# Designing an antibody Fv against Hymenobacter RlpA

The target, probable endolytic peptidoglycan transglycosylase RlpA: MGACVTGRSPAPYTESGIGTYYADKFEGRPTASGTTYRSRQLTAAHKTLPFGTVVRVTNPRNGRSVEVTITDRGPHVKGRIIDLSKEAARRIGIFGQGMAPVELRVVRAAPSR

The starting heavy (HC) and light (LC) chains, each numbered sequentially: VH: EVQLLQSGAELVRPGALVKLSCKASGFTISEYIIHWVKQRPEQGLEWFGWIVPIFGLAIYDPKFQGKASITADTSSNTAYLQLSSLTSEDTAVYYCAGNDLGTNELPYWGQGTSVTVSS VL: DVLMTQTPLSLPVSLGDQASISCRSSQSLLTYNGENLLEWYLQKPGQSPKLLIYKASNRFSGVPDRFSGSGSGTDFTLKISRVEAEDLGVYYCFQSFINPDTFGGGTKLEIK

A model of the two together, with the target as the first chain:
């Protein structure tokens, strides 16, 4: 009967995999949550996390992190776990690389309805 | 021609460690994800992990963490599976399989390596 | 984990029969982009698995057109319109949407 994302569990959700970021052509397009993608915002796509969830994304190669809000769905390619906005990718040093290893940790659950 | 060639059969004792190899030819593993799949005698297929060799990033089914270690050496175009603390439960055929980074399906499979843990 | 349930576990046929194999997942495999991340593999005796169908309905290169996949969400079907001797073996469905990836338990297609 407990809430899955509201923090009853002993450990927060974590995940490791490949991170990528939105191509420029997506600027201004609607996301799955109904928001508009803006490359300057700190947002991301995830396959299943509720929209509004805040995750910390860490680049394990340089130890840099950024917090992003899940606003979109995807990526749907094996091994890829998150698509970052360009600004988020820049902050953790993966902009220009195409893809990179990342670690995710949920830091704030999506707001309740 | 794209091939995954696996190392030969292993007969090992309980508690031992074994390292299996999966060598690619006809492509470079840095452009691929390499998966490992277990099949116990007369049983089904069980996926337990993959590696993204270009990043050295290995991801496991939690049931196999601590048992399996998946690595890759891009210079030799080879992925490896190391199994530790072997028991009779580890007697199986182990397959490697590959997909390129842009896809999900597994069109390339090695021939399998038989591991027998004999007490 | 996504549980993949195949039925039947064993499917005896005569050559030339139509065969139908069901796979049900405990969670939807339908992506937001409208793709179902469900695959079918055949493992013949003594061989490694071979890819037949990806994204629920797409035949992989070289797979005969007597194989067809259908279904969406949680319910999927593999059909063989006229079974040939080379089609005998164990069929597995496989989901690659939710980590960890999982296989179904298998369906053995065999001669009556």
């Amino acid at each position: 009967m407990g809430a899955c994302v509201t923090g009853r569990s002993p450990a927060p959700y974590t995940e490791s995999g490949i991170g990528t970021y939105y191509a420029d052509k997506f600027e201004g397009r609607p996301t799955a949550s109904g928001t508009t993608y803006r490359s300057r915002q700190l947002t991301a796509a995830h396959k299943t996390l509720p929209f509004g969830t805040v995750v910390r994304v860490t680049n394990p190669r340089n130890g840099r992190s950024v917090e992003v809000t899940i606003t979109d769905r995807g990526p749907h390619v094996k091994g890829r776990i998150i698509d970052l906005s360009k600004e988020a990718a820049r902050r953790i040093g993966i902009f220009g690389q195409g893809m990179a290893p990342v670690e995710l940790r949920v830091v704030r659950a999506a707001p309740s309805r | 021609e794209v091939q995954l060639l696996q190392s030969g059969a292993e007969l090992v004792r309980p508690g031992a460690l074994v390292k299996l190899s999966c060598k690619a030819s006809g492509f470079t593993i840095s452009e691929y994800i390499i998966h490992w799949v277990k099949q116990r005698p007369e049983q089904g297929l069980e996926w337990f992990g993959w590696i993204v060799p270009i990043f050295g990033l290995a991801i496991y089914d939690p049931k196999f963490q601590g048992k399996a270690s998946i690595t890759a050496d891009t210079s030799s175009n080879t992925a490896y599976l190391q199994l530790s603390s072997l028991t009779s439960e580890d007697t199986a055929v182990y397959y490697c399989a590959g997909n390129d980074l842009g896809t999900n399906e597994l069109p390339y499979w090695g021939q399998g390596t038989s591991v027998t843990v004999s007490s | 984990d996504v549980l993949m349930t195949q039925t039947p576990l064993s499917l005896p046929v005569s050559l030339g029969d139509q065969a139908s194999i069901s796979c049900r997942s405990s969670q939807s495999l339908l992506t937001y982009n409208g793709e179902n991340l469900l695959e079918w593999y055949l493992q013949k005796p003594g061989q490694s698995p071979k890819l037949l169908i990806y994204k629920a309905s797409n035949r992989f290169s070289g797979v005969p057109d007597r194989f067809s996949g259908s279904g969406s969400g949680t319910d999927f079907t593999l059909k063989i319109s006229r079974v040939e001797a080379e089609d005998l073996g164990v069929y597995y469905c496989f989901q690659s949407f939710i980590n960890p990836d999982t296989f179904g338990g298998g369906t053995k297609l065999e001669i009556k």

All structures and rankings here are predictions from modeled interfaces, not measurements.

## Leucine at HC 33, tyrosine at LC 33

Q: What happens with leucine in place of HC Ile33 and tyrosine in place of LC Asn33?

A: The variant ranks worse, so the starting design remains the baseline. In CDR-H1, leucine keeps isoleucine's contact with target Lys78. In CDR-L1, tyrosine trades contact with target His76 for a hydrogen bond to Asp72 and packing against Arg73. LC Phe97 picks up His76, but HC Trp50 loses Lys78, a possible cost.

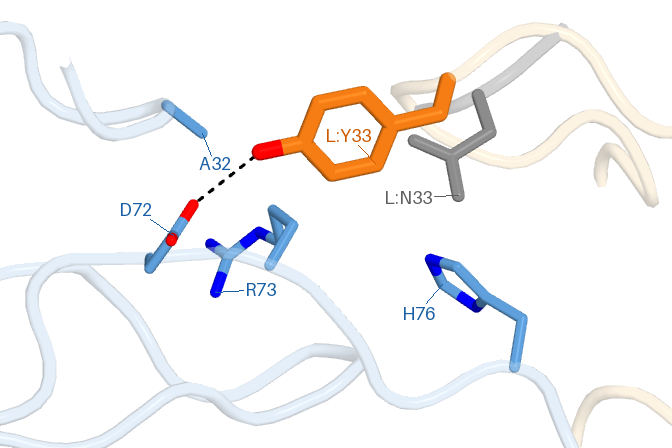
Tyrosine (orange) in place of LC Asn33 (gray), with target Asp72, Arg73 and His76 (blue). Throughout, dashed lines are the polar contacts of just the one model drawn; the description keeps to bonds found in a majority of the models.

## Asparagine at HC 31 and LC 96

Q: How does asparagine fare in place of both HC Glu31 and LC Ser96?

A: The ranking hardly moves, and neither replacement is kept. HC position 31 makes no lasting contact either way. In CDR-L3, asparagine rests against target Lys78, which serine only grazes, to no evident benefit.

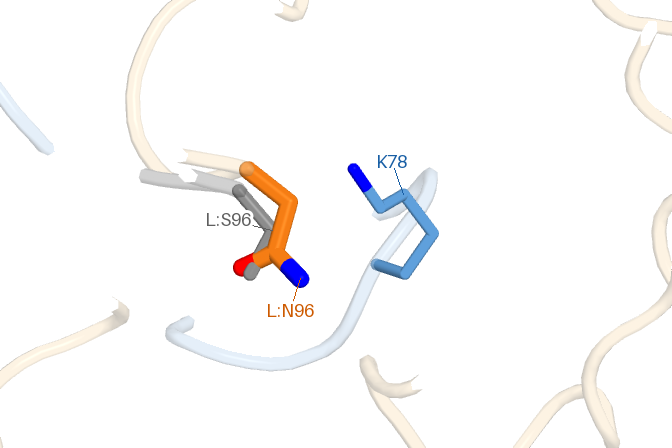
Asparagine in place of LC Ser96, with target Lys78.

## Tyrosine at LC 33, asparagine at LC 96

Q: What about tyrosine in place of LC Asn33 and asparagine in place of LC Ser96?

A: This variant ties with the baseline, which stays. Tyrosine again leaves target His76 for Asp72 and Arg73, while Asn96 only brushes Lys78. The HC Ile54 backbone gains a hydrogen bond to target Arg61, yet the new bonds bring no net advantage.

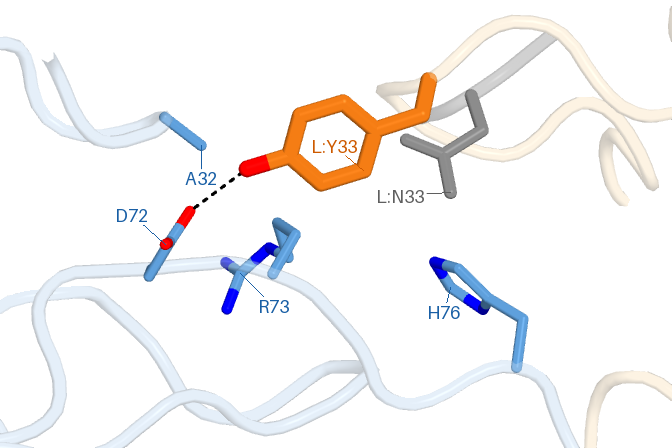
Tyrosine in place of LC Asn33, with target Asp72, Arg73 and His76.

## Serine at HC 59, tyrosine at LC 94

Q: What follows from serine in place of HC Ile59 and tyrosine in place of LC Phe94?

A: It ranks about the same and is set aside. The small serine in CDR-H2 loses isoleucine's contact with target Ser16, and tyrosine loses phenylalanine's faint touch on Lys78. Both contacts seem dispensable.

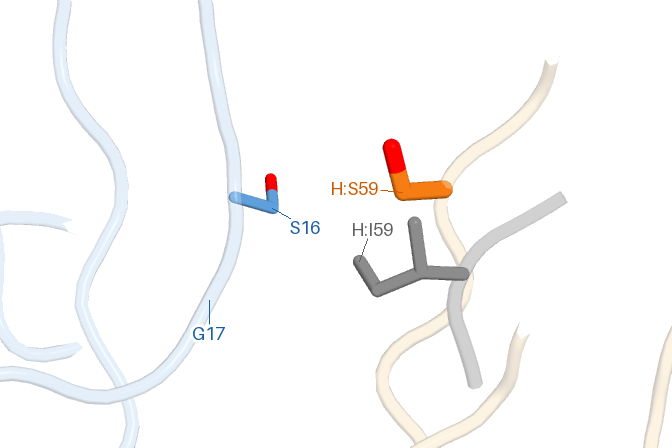
Serine in place of HC Ile59, with target Ser16 and Gly17.

## Isoleucine at HC 52, threonine at HC 104

Q: How do isoleucine in place of HC Val52 and threonine in place of HC Asn104 perform?

A: They rank far worse and are dropped. The model no longer places the Fv reliably. In the baseline, Val52 meets target Ile18, while Asn104 in CDR-H3 hydrogen-bonds to the backbone of target His76 and Lys78. Isoleucine may crowd the former site, or threonine may fall short of the latter.

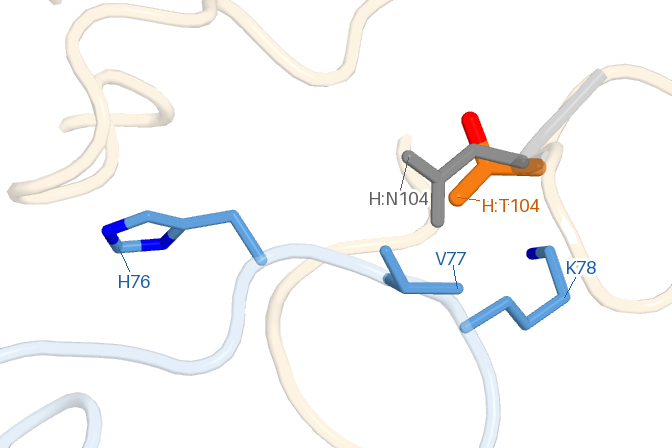
Threonine in place of HC Asn104, overlaid on the earlier pose, with target His76, Val77 and Lys78.

## Glutamate at HC 50 and LC 31

Q: What does glutamate do in place of both HC Trp50 and LC Thr31?

A: The variant ranks far worse, with no dependable binding position, and is discarded. Baseline Trp50 lies against target Lys78 and Gly79, and Thr31 against His76. Negative charge might seem suited to a lysine, but probably cannot substitute for tryptophan's broad ring. Either replacement could be responsible.

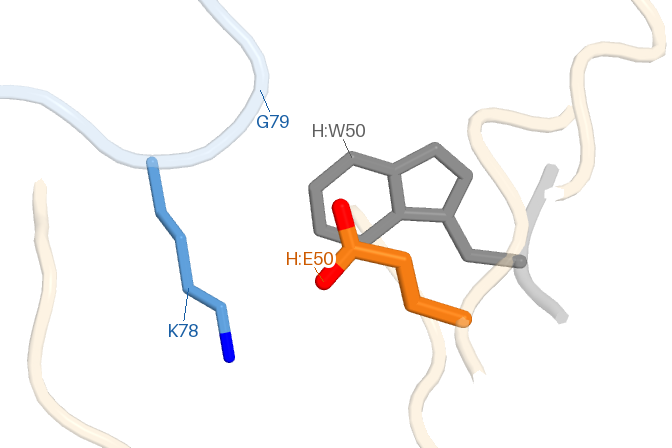
Glutamate in place of HC Trp50, with target Lys78 and Gly79.

## Glutamine at LC 31, glycine at LC 32

Q: What comes of glutamine in place of LC Thr31 and glycine in place of LC Tyr32?

A: Far worse is the ranking, so the baseline holds. No trustworthy complex emerges. Glycine removes the ring lying against target Ala32 and Arg73 and may loosen CDR-L1, while glutamine may fit poorly where threonine meets His76.

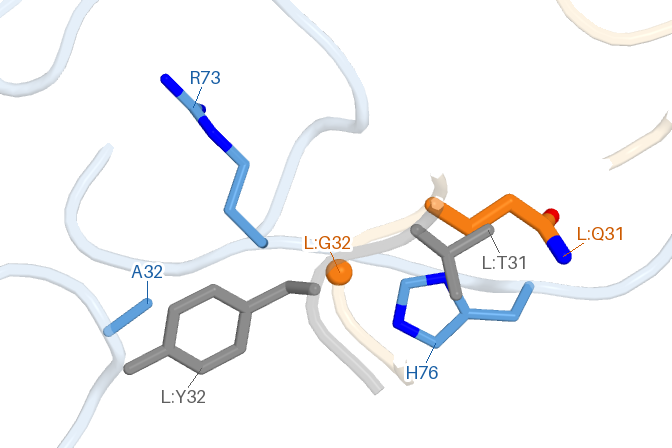
Glutamine in place of LC Thr31 and glycine in place of LC Tyr32, with target Ala32, Arg73 and His76.

## Leucine at HC 33, alanine at HC 52

Q: What results from leucine in place of HC Ile33 and alanine in place of HC Val52?

A: This pair ranks far better and becomes the baseline. Leucine keeps target Lys78, while alanine only skims Ile18. HC Trp50 shifts from Lys78 to Ile18, HC Leu57 reaches target Pro101, and the HC Ile54 backbone bonds to Arg61. HC His35 and LC Asn33 loosen from target Lys78 and His76, respectively. The smaller alanine plausibly lets CDR-H2 settle against the target's strands, though it is never tested alone.

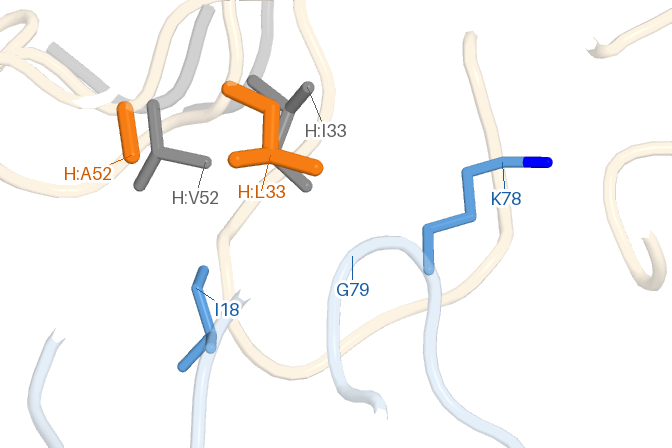
Leucine in place of HC Ile33 and alanine in place of HC Val52, with target Ile18, Lys78 and Gly79.

## Tryptophan at HC 55, proline at LC 37

Q: How about tryptophan in place of HC Phe55 and proline in place of LC Leu37?

A: The result ranks worse and is not adopted. Tryptophan keeps phenylalanine's hydrophobic patch (target Ile18, Met99, Ala100 and Pro101) and adds Arg61, but HC Ile54 loses its bond to that arginine. Proline gives up target His76, which LC Asn33 regains. The larger ring or proline's rigidity may disturb the fit.

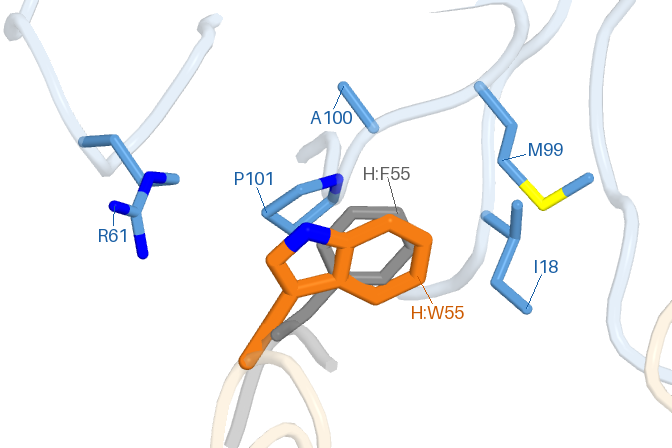
Tryptophan in place of HC Phe55, with target Ile18, Arg61, Met99, Ala100 and Pro101.

## Leucine at HC 102, tyrosine at LC 97

Q: Where do leucine in place of HC Gly102 and tyrosine in place of LC Phe97 land?

A: They rank level with the baseline and are left out. Leucine, like glycine, scarcely meets target Val77 and Arg80. Tyrosine stays against target Lys47 but loses phenylalanine's backbone hydrogen bond to it, while LC Asn33 regains His76. The added bulk apparently contributes little.

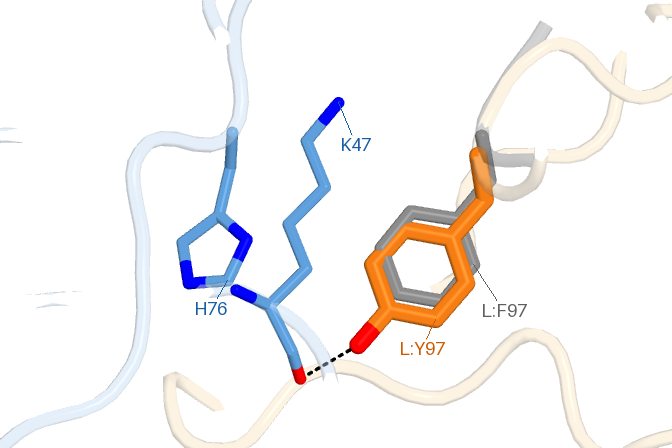
Tyrosine in place of LC Phe97, with target Lys47 and His76.

## Tryptophan at HC 35 and LC 97

Q: What is the effect of tryptophan in place of both HC His35 and LC Phe97?

A: The design ranks far worse, and both are rejected. Trp35 presses on target Lys78, which histidine only grazes, and Trp97 keeps Lys47 while adding His76. However, HC Asn99 loses its contact with Lys78, and LC Ser96 its hydrogen bond to it. The bulky rings may displace the lysine's partners.

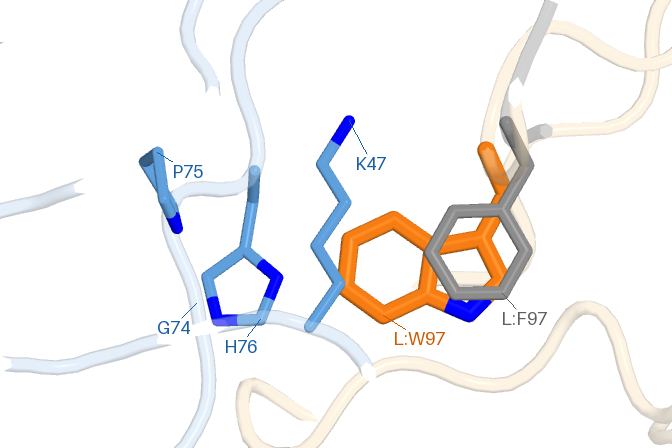
Tryptophan in place of LC Phe97, with target Lys47 and His76.

## Tyrosine at HC 35, aspartate at HC 104

Q: What about tyrosine in place of HC His35 and aspartate in place of HC Asn104?

A: The ranking is essentially unchanged, as is the baseline. Tyrosine packs against target Lys78. Aspartate keeps asparagine's hydrogen bonds to that lysine and adds a salt bridge, but loses target His76 and Val77. Gains and losses may cancel.

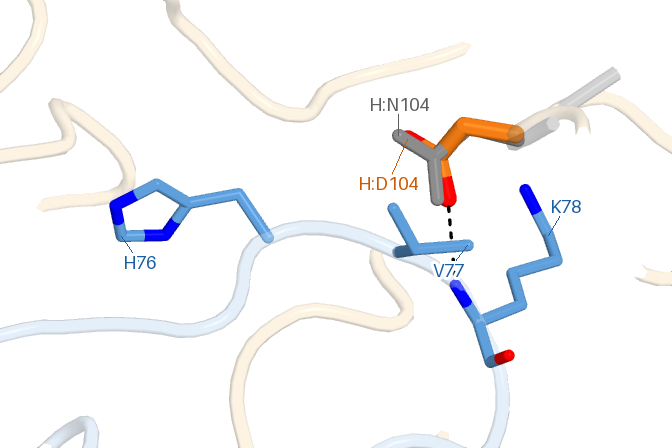
Aspartate in place of HC Asn104, with target His76, Val77 and Lys78.

## Glutamate at HC 100, tyrosine at LC 33

Q: How do glutamate in place of HC Asp100 and tyrosine in place of LC Asn33 fare?

A: The variant ranks better, and both replacements join the baseline. Neither acid contacts the target steadily. Where asparagine only brushes target His76, tyrosine packs against it and Arg73 and hydrogen-bonds to Asp72. LC Phe97 also gains His76, although HC Leu101 loses a backbone bond to target Arg80 and HC Asn104 its packing against Lys78. Unlike in earlier variants, Tyr33 holds His76 too, which may explain the gain, but glutamate could act indirectly.

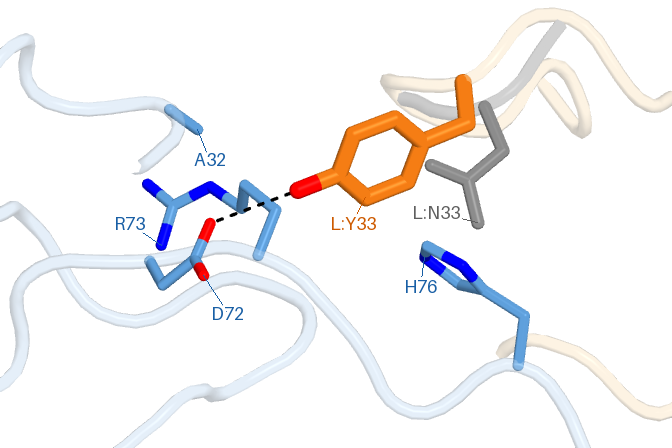
Tyrosine in place of LC Asn33, with target Asp72, Arg73 and His76.

## Tyrosine at HC 104, isoleucine at LC 97

Q: What happens with tyrosine in place of HC Asn104 and isoleucine in place of LC Phe97?

A: It ranks worse, leaving the baseline intact. Tyrosine packs against target Lys78 and keeps a main-chain bond to it, but loses asparagine's side-chain bonds to the target backbone. Isoleucine still touches target Lys47 but loses the hydrogen bond there and the His76 contact. LC Ser96 also packs less against Lys78. Any of these losses may matter.

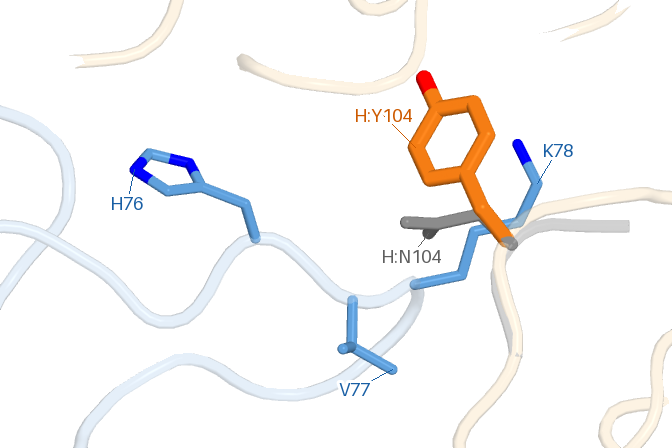
Tyrosine in place of HC Asn104, with target His76, Val77 and Lys78.

## What this target wants

The best design carries HC Leu33, Ala52 and Glu100 and LC Tyr33, and ranks far better than the start, with a confidently predicted interface: VH: EVQLLQSGAELVRPGALVKLSCKASGFTISEYLIHWVKQRPEQGLEWFGWIAPIFGLAIYDPKFQGKASITADTSSNTAYLQLSSLTSEDTAVYYCAGNELGTNELPYWGQGTSVTVSS VL: DVLMTQTPLSLPVSLGDQASISCRSSQSLLTYYGENLLEWYLQKPGQSPKLLIYKASNRFSGVPDRFSGSGSGTDFTLKISRVEAEDLGVYYCFQSFINPDTFGGGTKLEIK

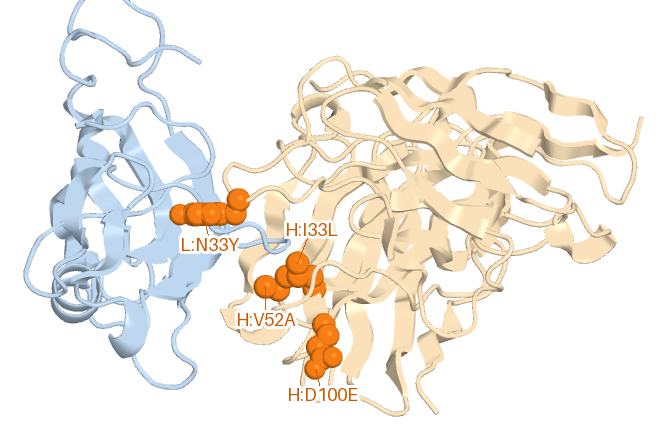
The final complex, with the target pale blue, the binder pale orange and the changed side chains as orange spheres.

The predictions favor a hydrophobic CDR-H2 against the target's strands around Ile18 and Pro101, with HC Trp50, Phe55 and Leu57 beside a small residue at 52. Target Lys78 suits a mixed surrounding: packing from HC Leu33 and Asn99, a hydrogen bond from LC Ser96 and a salt bridge from LC Glu39. At HC 104, asparagine or aspartate can bond to the target backbone. Aromatic rings at LC 32, 33 and 97 cover target Arg73, His76 and Lys47, though Tyr33 appears to depend on context.

The predictions disfavor variants that remove the rings of HC Trp50 or LC Tyr32, enlarge HC 52, put threonine or tyrosine at HC 104, or add tryptophan at HC 35, HC 55 or LC 97. Since every replacement comes paired with another, these single-position lessons remain inferences.